Q: The target is a bacterial protein of the carboxymuconolactone decarboxylase family, with this sequence: MAQFDILTTDNAPEGAKQRLEAAKQQLGFVPNLYGVMATSPQHLEAYQTLAGLFEASSLTPEERNTVWLTINVEHDCHYCVPAHTGIAKSQGVRDEVIEALRENRPLPDEKLEALRQFTLKVVRQRGVVSEADTQAFFAHGYDQRTVLDVILGVSHKVMSNYVNHFAQTPVDEGFKAFAWQPRSEAAAA

The binder is a 66-residue minibinder that starts as: DDEEIRRLEKELQRLRFRAIVVMGMLEQSGGDGSEETEELAEELMSLLAQMRRVARELRRARRRRQ

The predicted pose of the binder on its target:
């Protein structure tokens, strides 16, 4: 039974209402995820703030989207994979990269693949990454700032990925063309 | 200049994002002829025209910097 409402600009608490209105103005719709988060105005604020901070990080658009989609796929998030597929396309990420990320396959560029692998290790091992693996990551031209930026991206997507698991957030109409079957469901078939 | 290029890039990203969303919504409607579907189709045509203009201007700005 769904225990989480998808709030709207009409019924959201005062602390969240303006954020939903701004999203509607900027995006042309209120993402269902924001509607779910709006029950906790602080959660919605934190999520939007982390998104902006991560976008302002040292990573290029393709690198940011690599980090985002890697985490979304690893967390098996039915909502975030389609939404971030649309975002990646809008930001000019190559279709080959998007497809590989969605399918958990190696990326065509060694540096980008190193970023994907490092991100996977941070998520899977809860931040405990070996010195050898960290040095291999640095050898591709990344540094301590990139480590912190990856962790920022993990923090951002943990917030949405976990909410979406609890709420079973429906994919927004505009992203249904990018629907993605979670691996847990595919394995059961 | 660099500021102009960044502004145009952000505008193009915004337009692309909205176009992707509108196209997805149209795909879900299946061309049902409703007023909402017609409004979305009109929006998509406007977005595509805007994207062509911004993309052209961005190409000119990049050439001027070279």
């Amino acid at each position: 039974m769904a225990q989480f409402d998808i709030l709207t600009t009409d019924n959201a608490p005062e602390g969240a209402k303006q954020r939903l209105e701004a999203a509607k103005q900027q995006l042309g719709f209120v993402p269902n995820l924001y509607g779910v988060m709006a029950t906790s105005p602080q959660h919605l604020e934190a999520y939007q703030t982390l998104a902006g901070l991560f976008e302002a990080s040292s990573l290029t658009p393709e690198e940011r989207n690599t980090v985002w989609l890697t985490i979304n796929v690893e967390h098996d998030c039915h909502y975030c994979v389609p939404a971030h597929t649309g975002i990646a396309k809008s930001q000019g990420v190559r279709d080959e990269v998007i497809e590989a990320l969605r399918e958990n396959r190696p990326l065509p560029d060694e540096k980008l693949e190193a970023l994907r692998q490092f991100t996977l290790k941070v998520v899977r091992q809860r931040g405990v990454v070996s010195e050898a693996d960290t040095q291999a990551f640095f050898a591709h031209g990344y540094d301590q700032r990139t480590v912190l930026d990856v962790i920022l991206g993990v923090s951002h997507k943990v917030m949405s990925n976990y909410v979406n698991h609890f709420a079973q957030t429906p994919v927004d109409e505009g992203f249904k063309a990018f629907a993605w079957q979670p691996r847990s469901e595919a394995a059961a078939a | 200049d660099d500021e102009e290029i960044r502004r145009l890039e952000k505008e193009l990203q915004r337009l692309r994002f909205r176009a992707i969303v509108v196209m997805g919504m149209l795909e879900q409607s299946g061309g049902d002829g409703s007023e909402e579907t017609e409004e979305l189709a009109e929006e998509l045509m406007s977005l595509l025209a805007q994207m062509r203009r911004v993309a052209r201007e961005l190409r000119r700005a990049r050439r001027r910097r070279q």

Where on the target does it sit?

A: Its first helix lies against three stretches of the target: Gln26 to Phe29, Gly86 to Gly92, and Asp172 to Phe178. All structures and effects on binding here come from computed models of the complex, not from measurements.

Q: Call the best design so far the parent. R18M replaces the binder's Arg18, which hydrogen-bonds to the backbone of target Leu27 and rests against Gly28. Would the mutant bind any differently from the parent?

A: No, it is predicted to bind essentially no differently, so the parent stays. Met18 loses the hydrogen bond but lies against Leu27. Meanwhile binder Arg14 bonds to the backbone of target Gln26, and binder Phe17 reaches target Gly86. These gains may offset the loss.

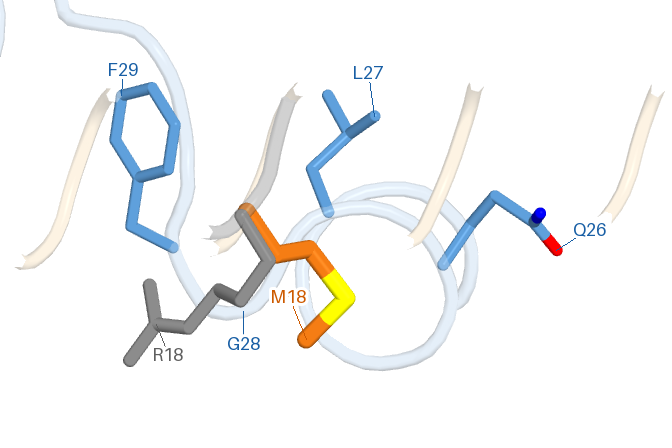
R18M beside target Gln26 to Phe29, with the old side chain gray, the new one orange and target residues blue. In every panel, a dashed line is a polar contact in that particular model; the text counts only contacts that most of the models share.

Q: The binder's Gly33 sits in a loop, with no lasting contact with the target. Tell me what G33Q does to affinity.

A: It leaves predicted affinity about the same and is not kept. Glutamine finds no stable partner either, probably because this position is too far from the target.

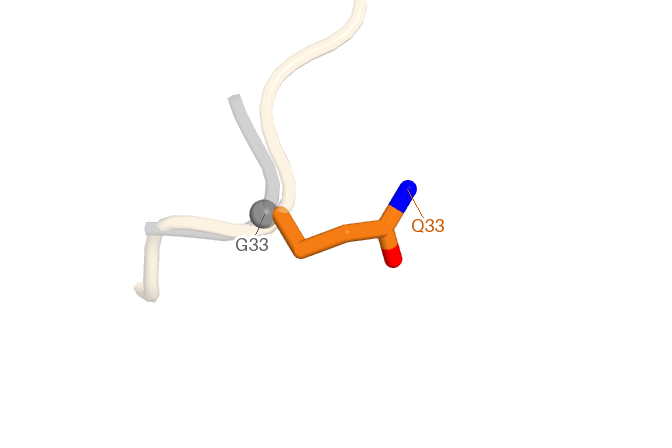
G33Q, with no target residue near enough to show.

Q: Arg16, in the binder's first helix, leans on target Ser90. Does R16H leave binding unchanged?

A: No, predicted binding drops sharply, and arginine stays. His16 still meets Ser90 and binder Phe17 gains target Gly86, but binder Arg18 loses its hydrogen bond to target Leu27. That loss may contribute, as may giving up arginine's reach and positive charge.

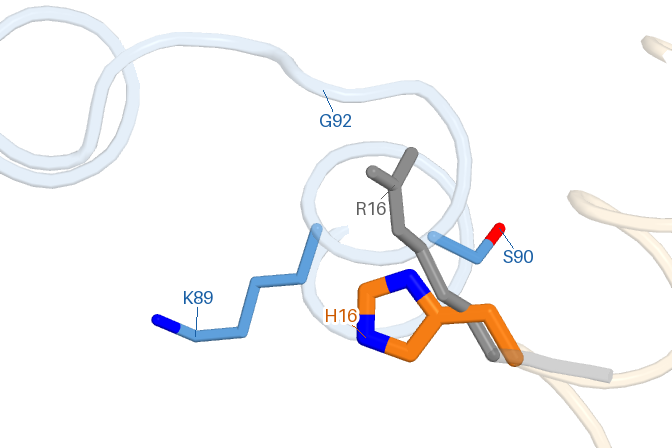
R16H near target Lys89, Ser90 and Gly92.

Q: R16L puts leucine in place of that same arginine against target Ser90. True or false: this mutant binds less tightly than the parent.

A: True, it is predicted to bind less tightly and is set aside. Leu16 keeps the Ser90 contact, and binder Phe17 again picks up target Gly86. No lost contact explains the drop, which suggests that simply covering Ser90 is not enough.

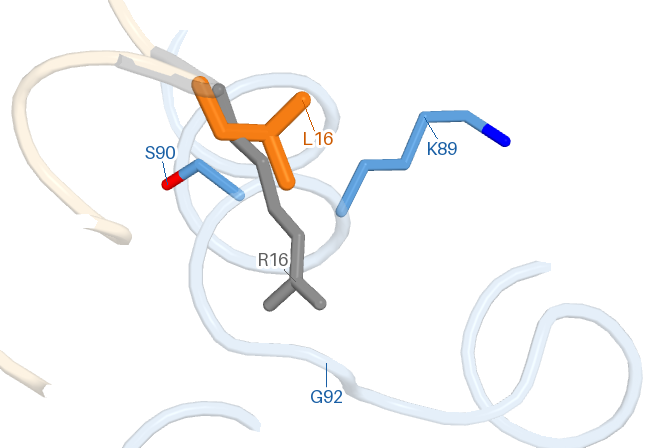
R16L near target Lys89, Ser90 and Gly92.

Q: Farther along the helix, binder Met25 lies against target Glu173. Does M25A improve complementarity at the interface?

A: No, modelled binding worsens, so methionine stays. Ala25 only grazes target Glu173 and Gly174. A methyl group probably cannot cover the surface that methionine does, and a new hydrogen bond from binder Arg16 to the backbone of target Ser90 apparently fails to compensate.

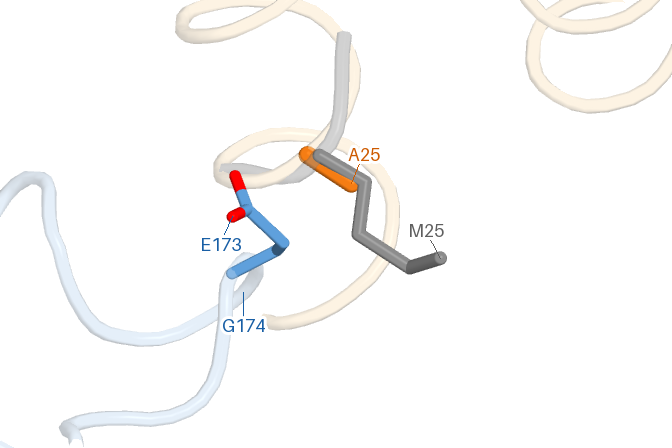
M25A beside target Glu173 and Gly174.

Q: Binder Glu27, near the end of that helix, just brushes target Ala177. Would E27R make the binder hold the target any differently?

A: No, the prediction is essentially the same, and the change is dropped. Arg27 settles more fully against Ala177, but alanine offers no charge to pair with, which may be why reversing the charge matters so little.

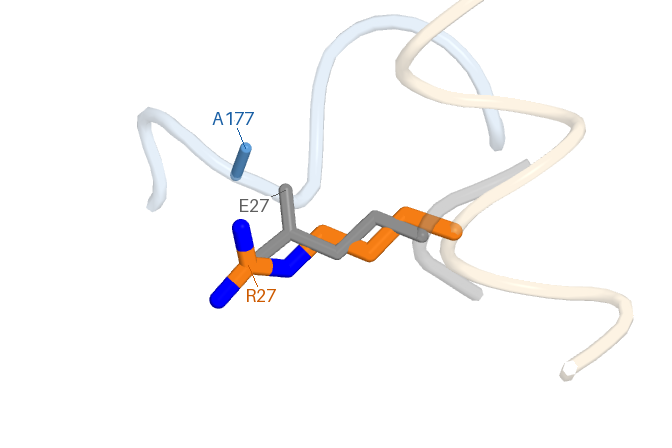
E27R beside target Ala177.

Q: R18H replaces the binder arginine that bonds to the backbone of target Leu27 and touches Gly28. What does it do to affinity?

A: It lowers predicted affinity, so the parent stands. His18 keeps Gly28 but loses the hydrogen bond, while binder Phe17 gains target Gly86. Unlike the methionine mutant, this one gains neither packing against Leu27 nor a substitute bond through binder Arg14, which may explain the difference.

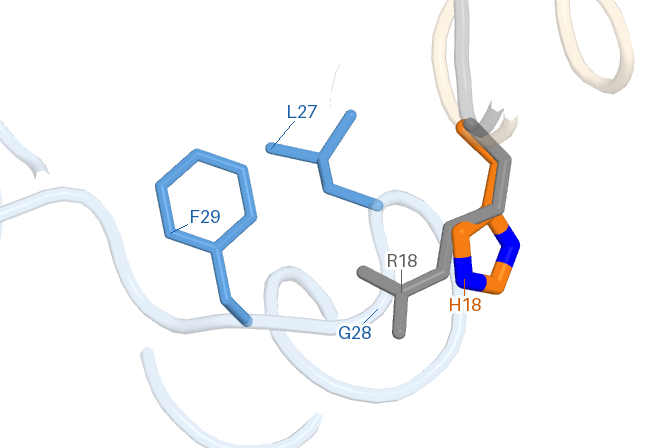
R18H beside target Leu27, Gly28 and Phe29.

Q: Binder Val21, on the same helix, sits against target Phe29 and Phe175. Does V21Y leave binding unchanged?

A: No, predicted binding goes up, and this mutant becomes the parent. Tyr21 keeps both phenylalanines, extends to target Asp172 and Gly174, and hydrogen-bonds to the backbone of Glu173 and Gly174. Tyrosine probably suits this spot because it offers a ring to the aromatic neighbours and a hydroxyl to the polar backbone beside them.

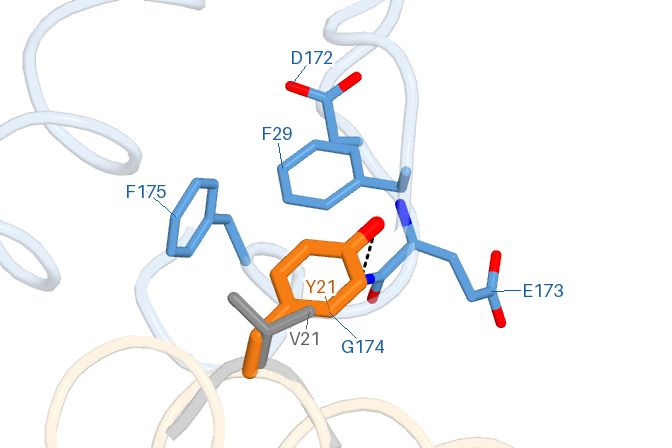
V21Y among target Phe29 and Asp172 to Phe175.

Q: With Tyr21 in place, binder Arg16 still rests on target Ser90. True or false: R16H on this parent binds less tightly.

A: True, computed binding is weaker, and the change is not kept. His16 touches Ser90 and even hydrogen-bonds to its backbone, while binder Glu27 gains contact with target Ala177. The contacts do not explain the decline, and an added hydrogen bond is evidently no guarantee of improvement.

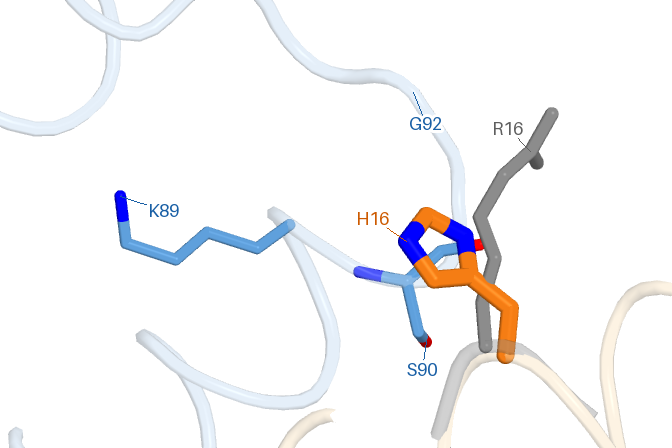
R16H in the Tyr21 parent, near target Lys89, Ser90 and Gly92.

Q: R16V puts a short, branched side chain where the arginine meets target Ser90. Does that improve complementarity?

A: No, binding worsens in the model, and Arg16 remains. Valine still touches Ser90. It is a poor helix former, but leucine is a good one and also falls short, so the missing length or charge seems a likelier common cause.

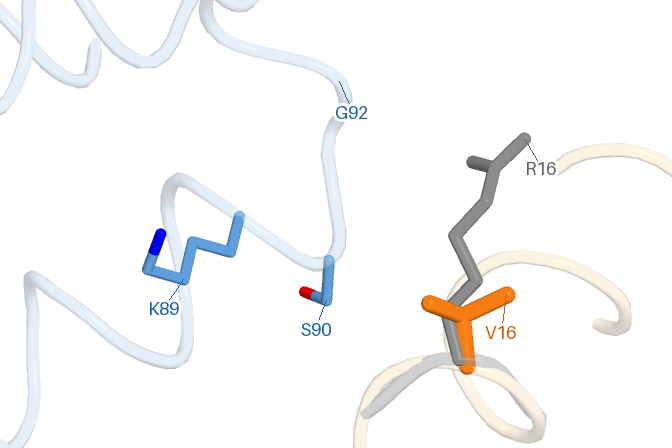
R16V near target Lys89, Ser90 and Gly92.

Q: Binder Gly24, within the first helix, makes only glancing contact with target Glu173 and Gly174. Would G24S bind any differently from the parent?

A: Yes, it is expected to bind more weakly, so glycine stays. Ser24 presses against Gly174 and bonds to its backbone, but binder Tyr21 loses its hydrogen bond to Glu173. Binder Gln28 also trades its packing against Glu173 for a bond to that residue's backbone. Even a small side chain here may disturb the fit around the tyrosine.

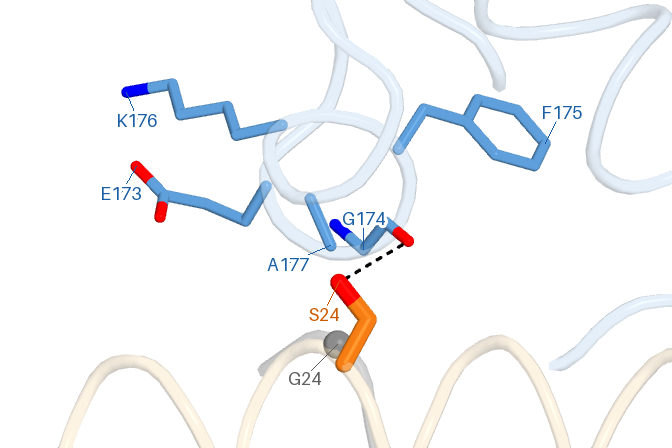
G24S beside target Glu173 to Ala177.

Q: Earlier in the helix, binder Arg14 hardly reaches target Gln26. Tell me what R14S does to affinity.

A: Predicted affinity stays about level, and the parent is retained. Ser14 also just skims Gln26. Binder Arg18 shifts its packing from target Gly28 to Leu27, and binder Met25 gains target Gly174. Arg14 seems to contribute little in this parent.

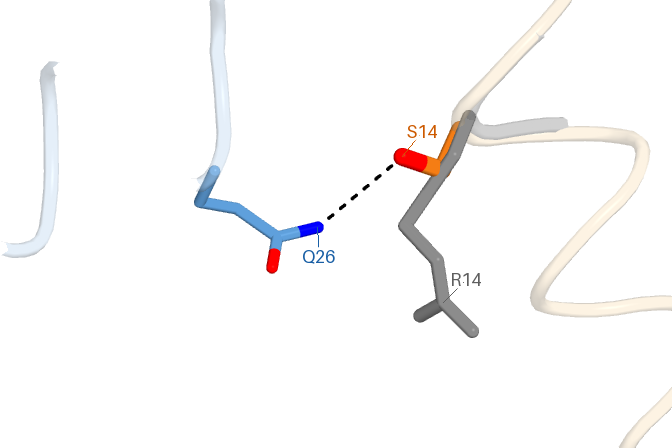
R14S beside target Gln26.

Q: R16Y swaps the binder arginine against target Ser90 for a large aromatic residue. Does it leave binding unchanged?

A: No, predicted binding goes down, and the change is discarded. Tyr16 keeps the Ser90 contact, so the contacts give no explanation. Bulk alone apparently cannot stand in for arginine.

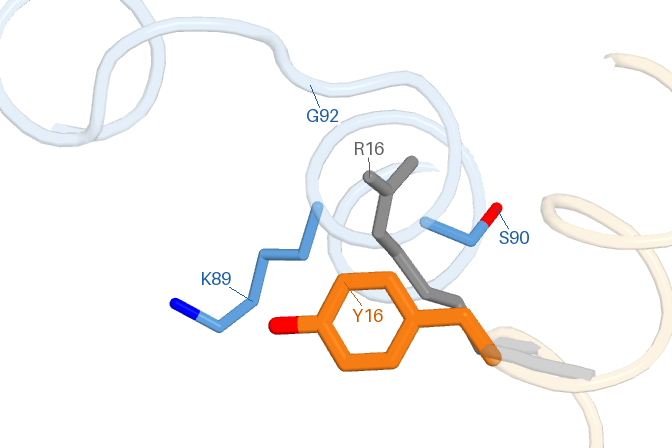
R16Y near target Lys89, Ser90 and Gly92.

Q: Next along the helix, binder Phe17 touches target Leu27, Phe29, Ile87, Ser90 and Phe175. True or false: the F17L mutant binds less tightly than the parent.

A: False; it is predicted to bind more tightly and becomes the parent, carrying Tyr21 with it. Leu17 keeps Ile87, Ser90 and Phe175, gives up Leu27 and Phe29, and adds target Gly86. A smaller, more flexible hydrophobic side chain may sit more comfortably here than a rigid ring, though the contacts alone do not establish that.

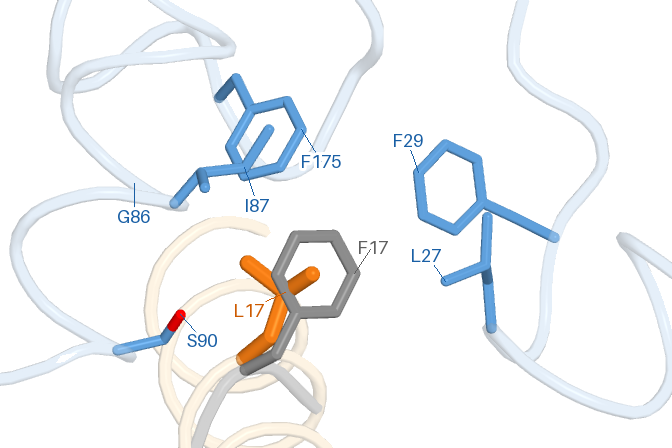
F17L among target Leu27, Phe29, Gly86, Ile87, Ser90 and Phe175.

Q: Binder Tyr21 now contacts target Phe29 and Asp172 to Phe175, bonding to the backbone of Glu173 and Gly174. Does Y21W improve complementarity?

A: No, modelled binding worsens, so tyrosine stays. Trp21 touches the same residues but makes neither hydrogen bond. Binder Met25 gains target Gly174, while binder Gln28 loses target Glu173. This suggests that tyrosine's advantage depends on its hydroxyl as well as its ring.

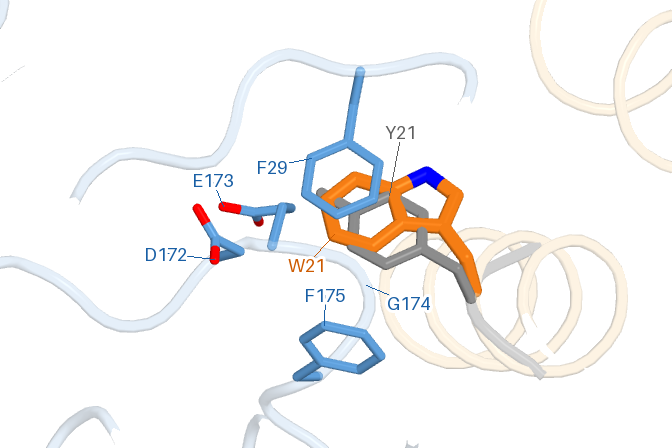
Y21W among target Phe29 and Asp172 to Phe175.

Q: Binder Gln13, at one end of the helix's contact face, rests on target Gln91. Would Q13F bind any differently from the parent?

A: No, predicted binding is much the same, and the change is not carried forward. Phe13 keeps Gln91 and also reaches target Pro61, but that contact may be too peripheral to help.

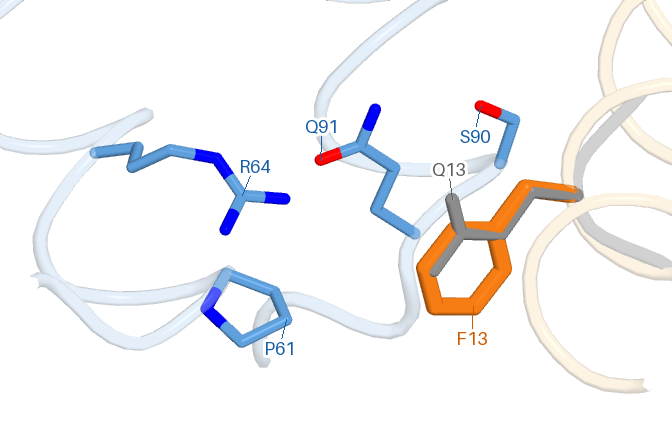
Q13F near target Pro61, Arg64, Ser90 and Gln91.

Q: Which design comes out best overall?

A: The one carrying V21Y and F17L, which is predicted to bind better than the starting design and has a confidently modelled interface. Its sequence is: DDEEIRRLEKELQRLRLRAIYVMGMLEQSGGDGSEETEELAEELMSLLAQMRRVARELRRARRRRQ

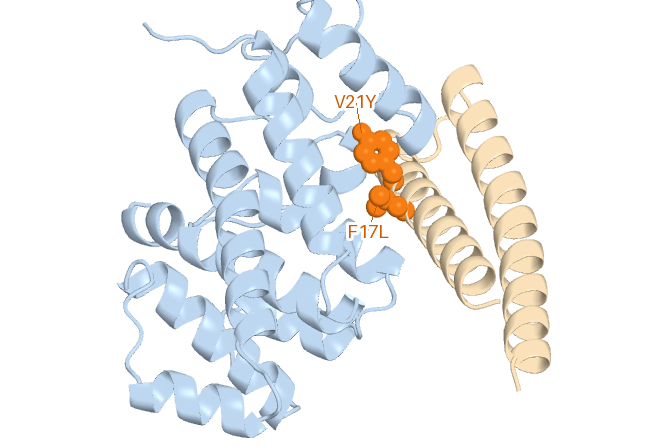
The final complex, with the target pale blue, the binder pale orange, and the side chains changed by F17L and V21Y as orange spheres.

Q: What does this target want from a binder?

A: The predictions favor a helix with a hydrophobic centre at binder positions 17, 20 and 21. Leucine does better than phenylalanine at 17, against target Ile87 and Phe175. Tyrosine does better than valine or tryptophan at 21, probably because it both meets the target's phenylalanines and bonds to the backbone of Glu173 and Gly174. Binder Ile20 lies against target Lys89, Ser90 and Phe178, and binder Gln28 against target Glu173 and Lys176, though no mutant tests either.

Around that centre, the models favor arginine at binder position 16 over histidine, leucine, valine or tyrosine. They accept arginine or methionine at 18 but disfavor histidine, and they prefer glycine to serine at 24 and methionine's long side chain to alanine at 25. The changes tried at 13, 14, 27 and 33 make little predicted difference. The things to avoid, by these predictions, are replacing Arg16, trimming Met25, and disturbing Tyr21's hydrogen bonds to the target backbone.